Mutating a Minibinder Against a DUF192 Protein

The target is a DUF192 domain-containing protein from a Chloroflexota bacterium, possibly just one domain of it.

Target sequence: MPGVSSGYPEPGAAPATEPTVVPDTEITATVEGHQLRLLVVATPEKRAQGLMFVQELPDDTGMLFVFPMDTPLSFWMRNTYIPLSVAFLDAEGRILNIEDMQPLDESLHSSVAPARYALEVNQGWFAARGIGPGAVVEFTLPPDLVVQ

Starting binder, 64 residues: NSDDFKKYLGSGTMQDAMEFFLKQGLSNEEITELFKDLLSEKDLEKFKKMLEEYAEAFKKRAAQ

Co-folded model of the target and the binder:
Amino acid sequence: MPGVSSGYPEPGAAPATEPTVVPDTEITATVEGHQLRLLVVATPEKRAQGLMFVQELPDDTGMLFVFPMDTPLSFWMRNTYIPLSVAFLDAEGRILNIEDMQPLDESLHSSVAPARYALEVNQGWFAARGIGPGAVVEFTLPPDLVVQ
Amino acid sequence: NSDDFKKYLGSGTMQDAMEFFLKQGLSNEEITELFKDLLSEKDLEKFKKMLEEYAEAFKKRAAQ
Repeated sequence: MPGVSSGYPEPGAAPATEPTVVPDTEITATVEGHQLRLLVVATPEKRAQGLMFVQELPDDTGMLFVFPMDTPLSFWMRNTYIPLSVAFLDAEGRILNIEDMQPLDESLHSSVAPARYALEVNQGWFAARGIGPGAVVEFTLPPDLVVQ
Repeated sequence: NSDDFKKYLGSGTMQDAMEFFLKQGLSNEEITELFKDLLSEKDLEKFKKMLEEYAEAFKKRAAQ
């Protein structure tokens, strides 16, 4: 298992931690030449769960939160154990602002303007690559994705 | 039910939590009370403002 996958519970060990969300779909995105695998959540229940109870997020993997309309967003880290960065995106996928969020910190982290998407990655992923506000995250959502 | 959703609030948005409790019939005051012990005073004030707008939009949708 080492080096190939992560977050896999050991057989015969104590029961796994609390269940994690099952994404609606997975897609690939590109931002400034860097590729991400995105776990897509597009319904209120799945978006509210986010990355709660996740023990490890593989490098170059993120969660894309998809909303049915542009709206101011506020995120927190309740029940969320790994350090994350969130990028808030407008309807064109342009980064509005990026917030670093500490594990279990219940303070609110908000978009500076109405957003259509939010993108969570391991904390520092954007900074290590020089990616900041104004960059465009490019992706295509499946046409059959139900956004609620 | 509201207790199950509250138990599973994670790194998602406050708006999705608002939707859940509004569907359960809670007033803005009742929803705010649920979050009073979870948020700082500054964040609770932000939450209240967001909830006022969100609840109005919710009422318009629910009228259908």

The target's site spans a helical patch (P44, E45, R47, A48), strand residues (F67, T71 to S74) and loops that include F75, W76, R78 and L108. All structures here are computer models, and every effect on binding is predicted from their interfaces rather than measured. Each design puts one mutation into the incumbent, the best binder so far.

1. Problem: The starting binder has no reliable docked position, so L9 in its first helix has no known partners. What does L9G do? Solution: The ranking stays about level. Removing the side chain leaves the binding mode unresolved, and the start remains the incumbent.

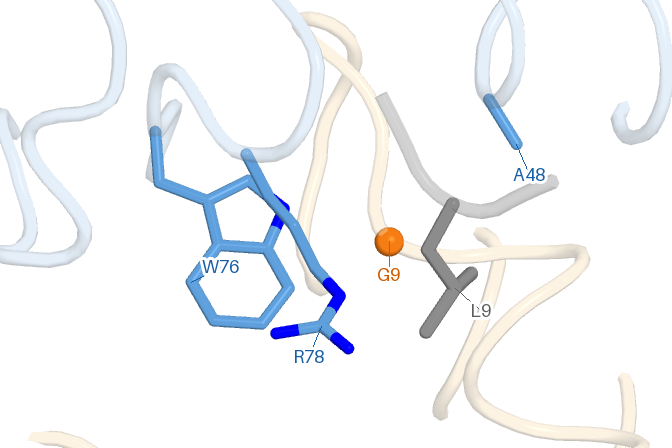
L9G near target A48, W76 and R78, with the old side chain gray, the new one orange and target residues blue. Throughout, dashed lines are the polar contacts of just the one model drawn; a bond that most other predictions lack is treated as absent in the text.

2. Problem: Binder S11, in the loop after the first helix, also lacks assignable contacts. Does S11G make a difference? Solution: Predicted affinity is essentially unchanged. Glycine allows more backbone freedom, but no dependable pose emerges, and serine stays.

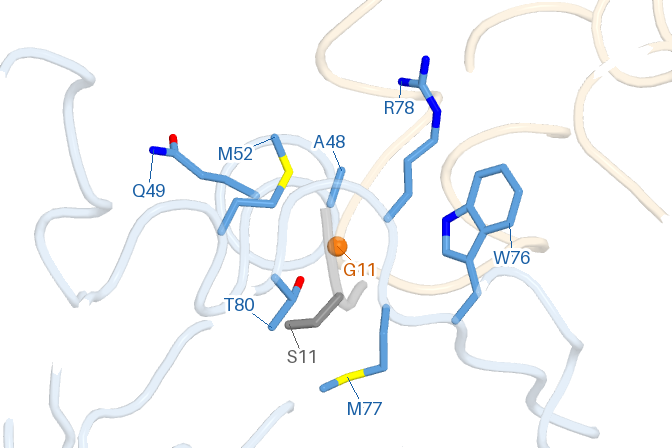
S11G with target A48, M52, W76 and R78.

3. Problem: D16N neutralizes an acid in the binder's second helix, whose partners are likewise unknown. How does it fare? Solution: It ranks about the same and is set aside. With neither version convincingly docked, the tie says little about this charge.

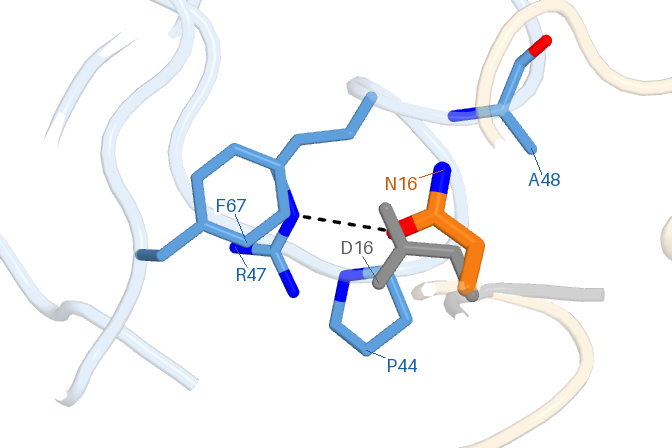
D16N with target P44, R47, A48 and F67.

4. Problem: M14, also in the second helix, has no established contacts. What follows from M14K? Solution: The design far outperforms the start in silico and becomes the incumbent. A defined pose appears, with K14 lying against target S74, W76 and L108 and forming a backbone-to-backbone hydrogen bond with S74. Methionine could make that bond too, so the gain may come from lysine's ability to pack with its carbon chain while offering a charged tip to water.

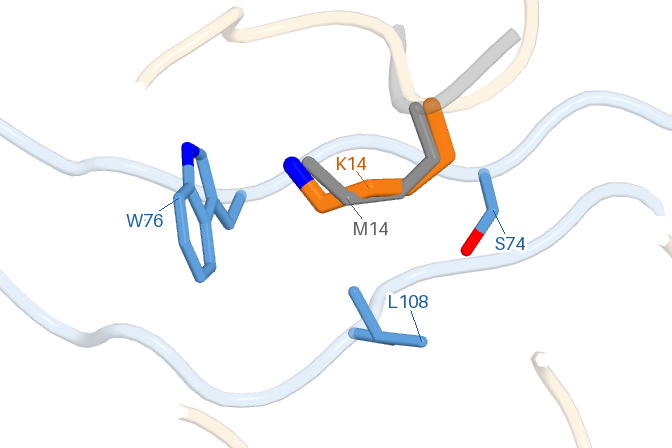
M14K with target S74, W76 and L108.

5. Problem: D43, in the binder's fourth helix, rests on target L108 and hydrogen-bonds to its backbone. What happens with D43V? Solution: Predicted affinity falls sharply, so aspartate stays. The model can no longer place the binder reliably. Valine might seem a natural neighbor for leucine, but its side chain cannot hydrogen-bond, and that polar link probably matters.

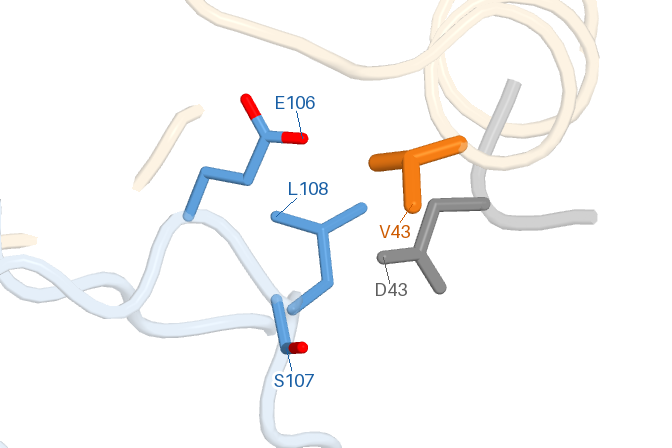
D43V with target E106, S107 and L108.

6. Problem: Binder S11 now touches target A48, and its backbone hydrogen-bonds to W76. What about S11N? Solution: It is a much poorer predicted binder and is dropped. N11 meets target G50 and hydrogen-bonds to E120 and the backbones of A48, L51 and W76. Its neighbors shift, however: binder G12 exchanges its bond to target W76 for one to R47, and binder T13 leaves target R47 and F65 and meets L73. The larger side chain seems to win its bonds by displacing the loop.

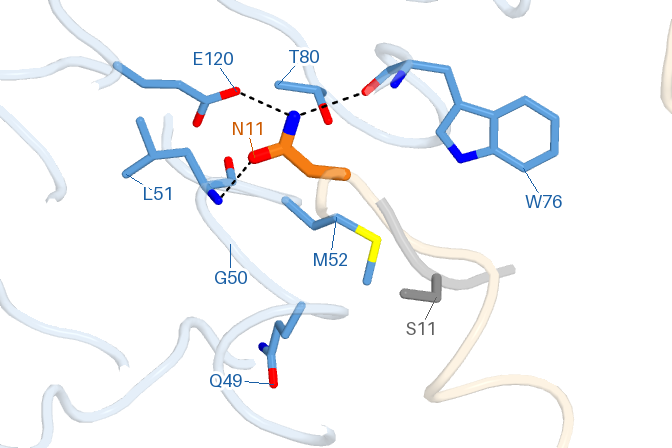
S11N with target G50, L51, W76 and E120, the old binder overlaid on the new pose.

7. Problem: Q15, in the second helix, lies against target L73 and hydrogen-bonds to the backbones of P72 and S74. How does Q15W compare? Solution: It ranks far lower, and glutamine is retained. No trustworthy pose remains, plausibly because a bulky indole cannot reproduce the slim amide's bonds along the target strand.

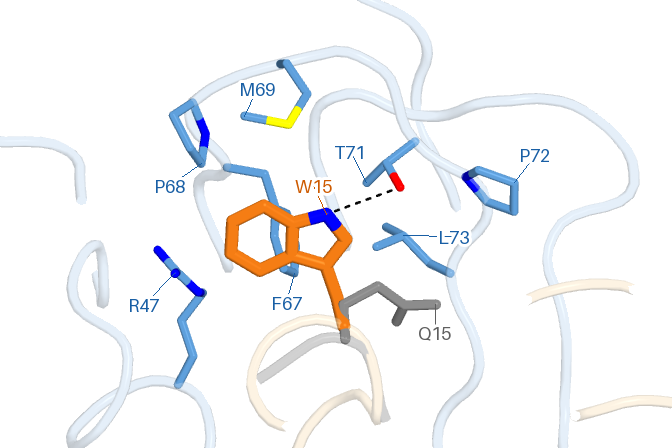
Q15W with target F67, P72 and L73.

8. Problem: Y54, in the fourth helix, only grazes target T71. What is the effect of Y54L? Solution: The design is predicted to bind much worse and is discarded. L54 makes no lasting contact with the target. So small a lost contact hardly explains the drop; the ring may support the binder's own fold.

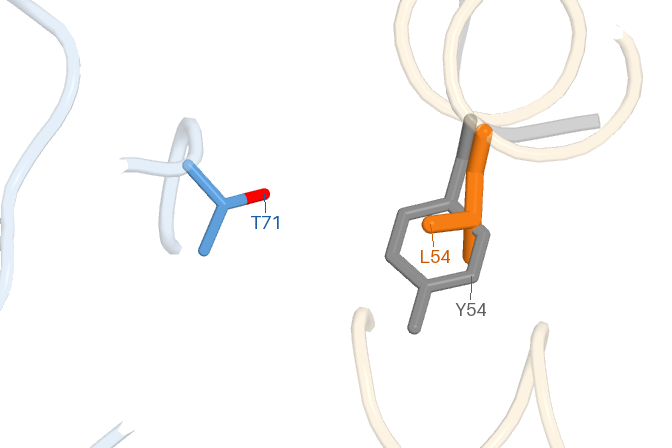
Y54L with target T71.

9. Problem: G12, in the binder's loop, makes backbone hydrogen bonds to the backbones of target A48 and W76. What does G12F bring? Solution: It underperforms badly in silico, leaving the incumbent in place. The docking becomes uncertain. Where backbones approach this closely there is probably no room for a ring, and the loop may need a bend that glycine adopts easily.

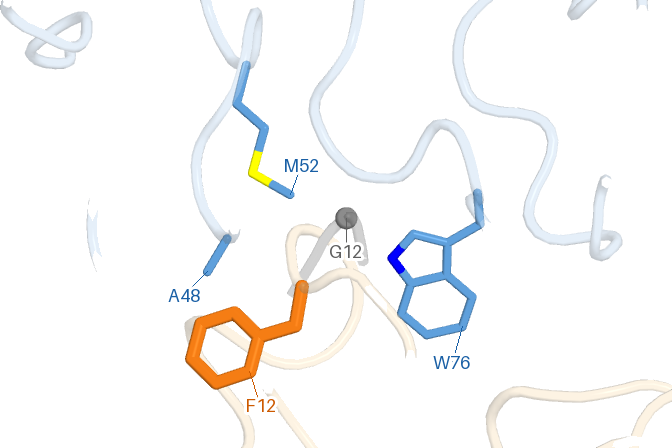
G12F with target A48, M52 and W76, the variant overlaid on the earlier design's pose.

10. Problem: The next loop residue, T13, packs against target R47, F65, F67 and F75. What comes of removing a methyl group with T13S? Solution: Predicted affinity rises, and the new incumbent carries M14K and T13S. S13 touches only target F75, so added contact is not the explanation. Perhaps the unbranched side chain lets the loop settle with less strain.

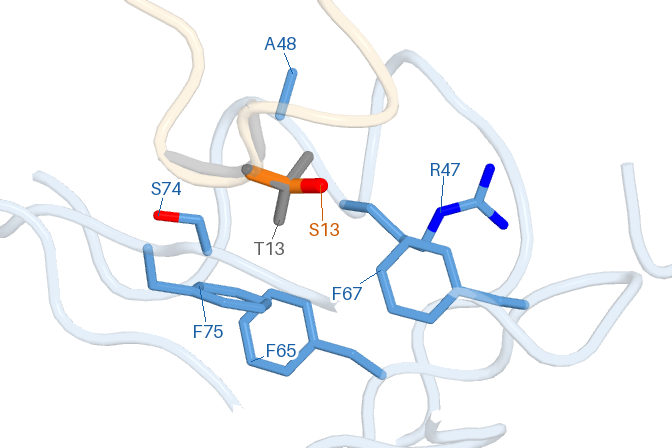
T13S with target R47, F65, F67 and F75.

11. Problem: Binder M50, in the fourth helix, lies across target P72, L73 and S74. Where does M50A rank? Solution: It ranks far below the incumbent and is not kept. The pose is no longer dependable, most likely because alanine is too short to cover this stretch of strand.

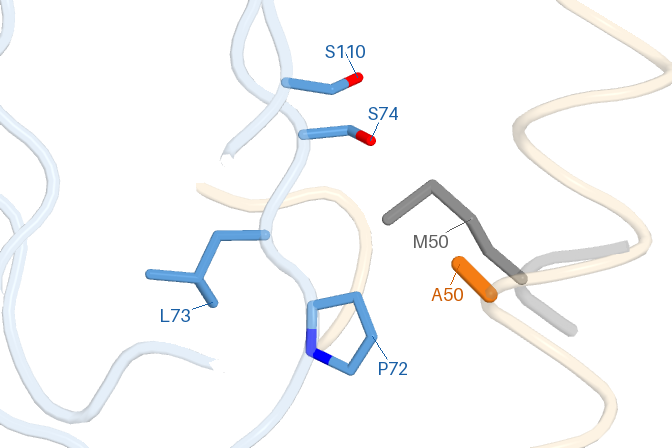
M50A with target P72, L73 and S74.

12. Problem: M50L puts a similarly sized hydrophobic residue at the position facing target P72, L73 and S74. What is the result? Solution: This is a far poorer predicted binder, so methionine stays. L50 reaches only P72. Taken with alanine, branched leucine suggests that the position needs methionine's length and flexibility as well as its nonpolar character.

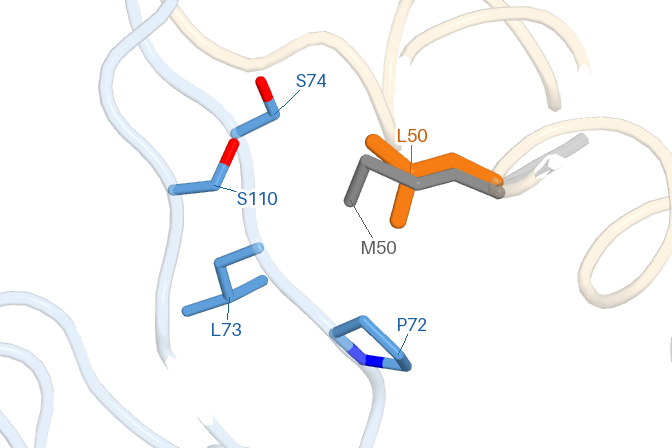
M50L with target P72, L73 and S74.

13. Problem: Binder S11 still touches target A48 and bonds through its backbone to W76. How does S11E perform? Solution: It is predicted to bind worse and is not adopted. E11 hydrogen-bonds to the backbones of target A48, L51 and W76 but brings its negative charge near E120. Binder G12 again trades target W76 for R47, while binder Y8 loses target A48 and binder K14 stops packing against target S74. Repulsion may contribute, but neutral asparagine also shifts the loop, which points to size as a shared cause.

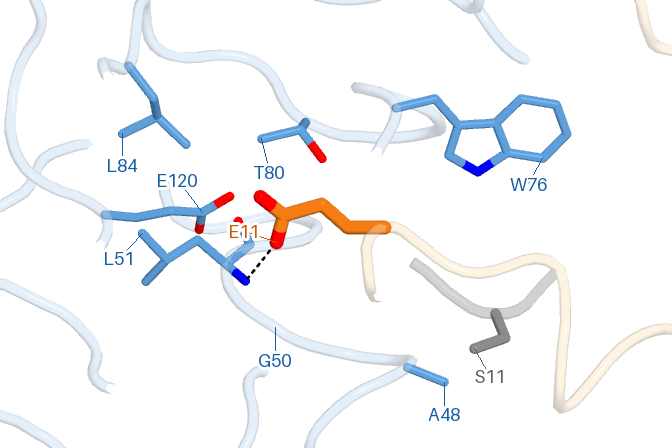
S11E with target A48, L51, W76 and E120, the old binder overlaid on the new pose.

14. Problem: Binder D16 now sits against target P44 and R47, forming a salt bridge with the arginine. What does D16Y do? Solution: The design underperforms by a wide margin in silico, and aspartate remains. No reliable pose survives. Lost charge pairing, added bulk or both could be responsible; the earlier D16N tie cannot separate them, since that binder had no settled pose to lose.

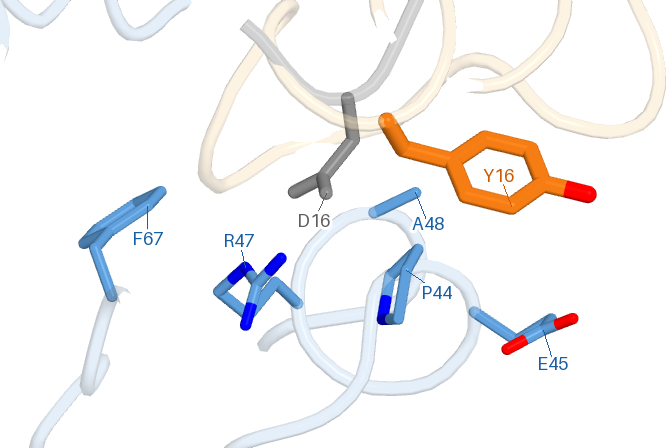
D16Y with target P44, R47 and F67.

15. Problem: Binder F47, in the fourth helix, just brushes target L108. How does F47L turn out? Solution: Predicted affinity falls steeply, so phenylalanine is kept. L47 has no persistent target contact, and binder M50 loses its hold on target P72. The ring may act indirectly, bracing the helix that presents M50.

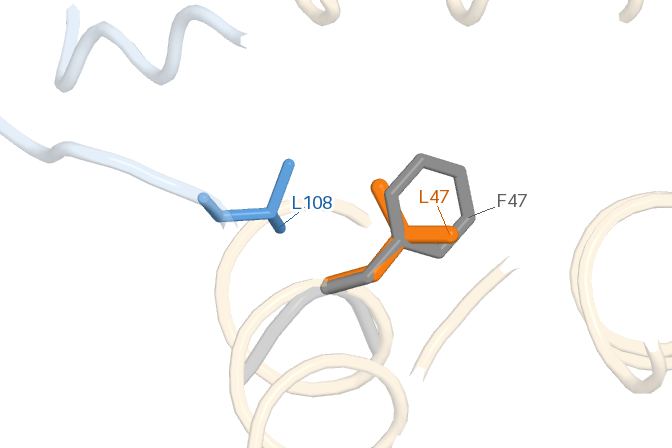
F47L with target L108.

16. Problem: G10, at the end of the binder's first helix, hydrogen-bonds through its backbone to target W76. What changes with G10N? Solution: It is a better predicted binder and becomes the incumbent. N10 preserves the W76 bond while also packing against target R78 and hydrogen-bonding to it. The amide probably helps by adding a partner without sacrificing the existing one.

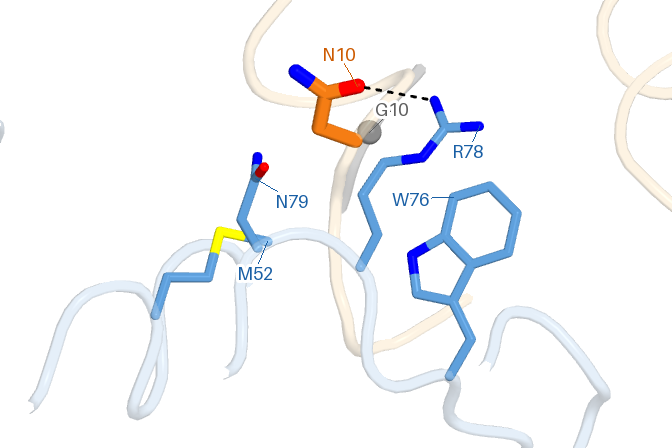
G10N with target W76, R78 and N79.

The best design overall combines M14K, T13S and G10N. It ranks far higher than the start, and its interface is modelled with confidence.

Final sequence: NSDDFKKYLNSGSKQDAMEFFLKQGLSNEEITELFKDLLSEKDLEKFKKMLEEYAEAFKKRAAQ

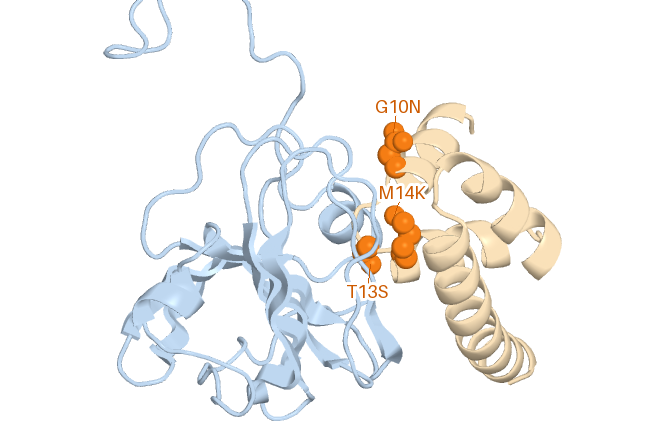
The final complex, with the target pale blue, the binder pale orange and side chains that differ from the start as orange spheres.

What does this target want from a binder? The predictions favor a compact segment at binder positions 10 to 14 whose backbone bonds to target A48, S74 and W76. They favor asparagine at 10 to engage target R78, serine at 11, glycine at 12, serine at 13 beside target F75, and lysine at 14 against target W76 and L108.

Around this segment, the models prefer binder Q15 against target L73, D16 paired with target R47, D43 bonded to the backbone of target L108, and a long, flexible M50 across target P72 to S74. Binder F47 and Y54 appear worth keeping aromatic despite their scant target contact. Binder K7 and Y8 at target E45, and binder F35, L38 and L39 around target W76, also contribute modelled contacts, though no mutation tests them.

The predictions disfavor larger side chains at binder positions 11 and 12, an acid near target E120, bulky or nonpolar replacements at 15, 16 and 43, and shorter side chains at 50. Extra hydrogen bonds seem to pay only when the loop keeps its place.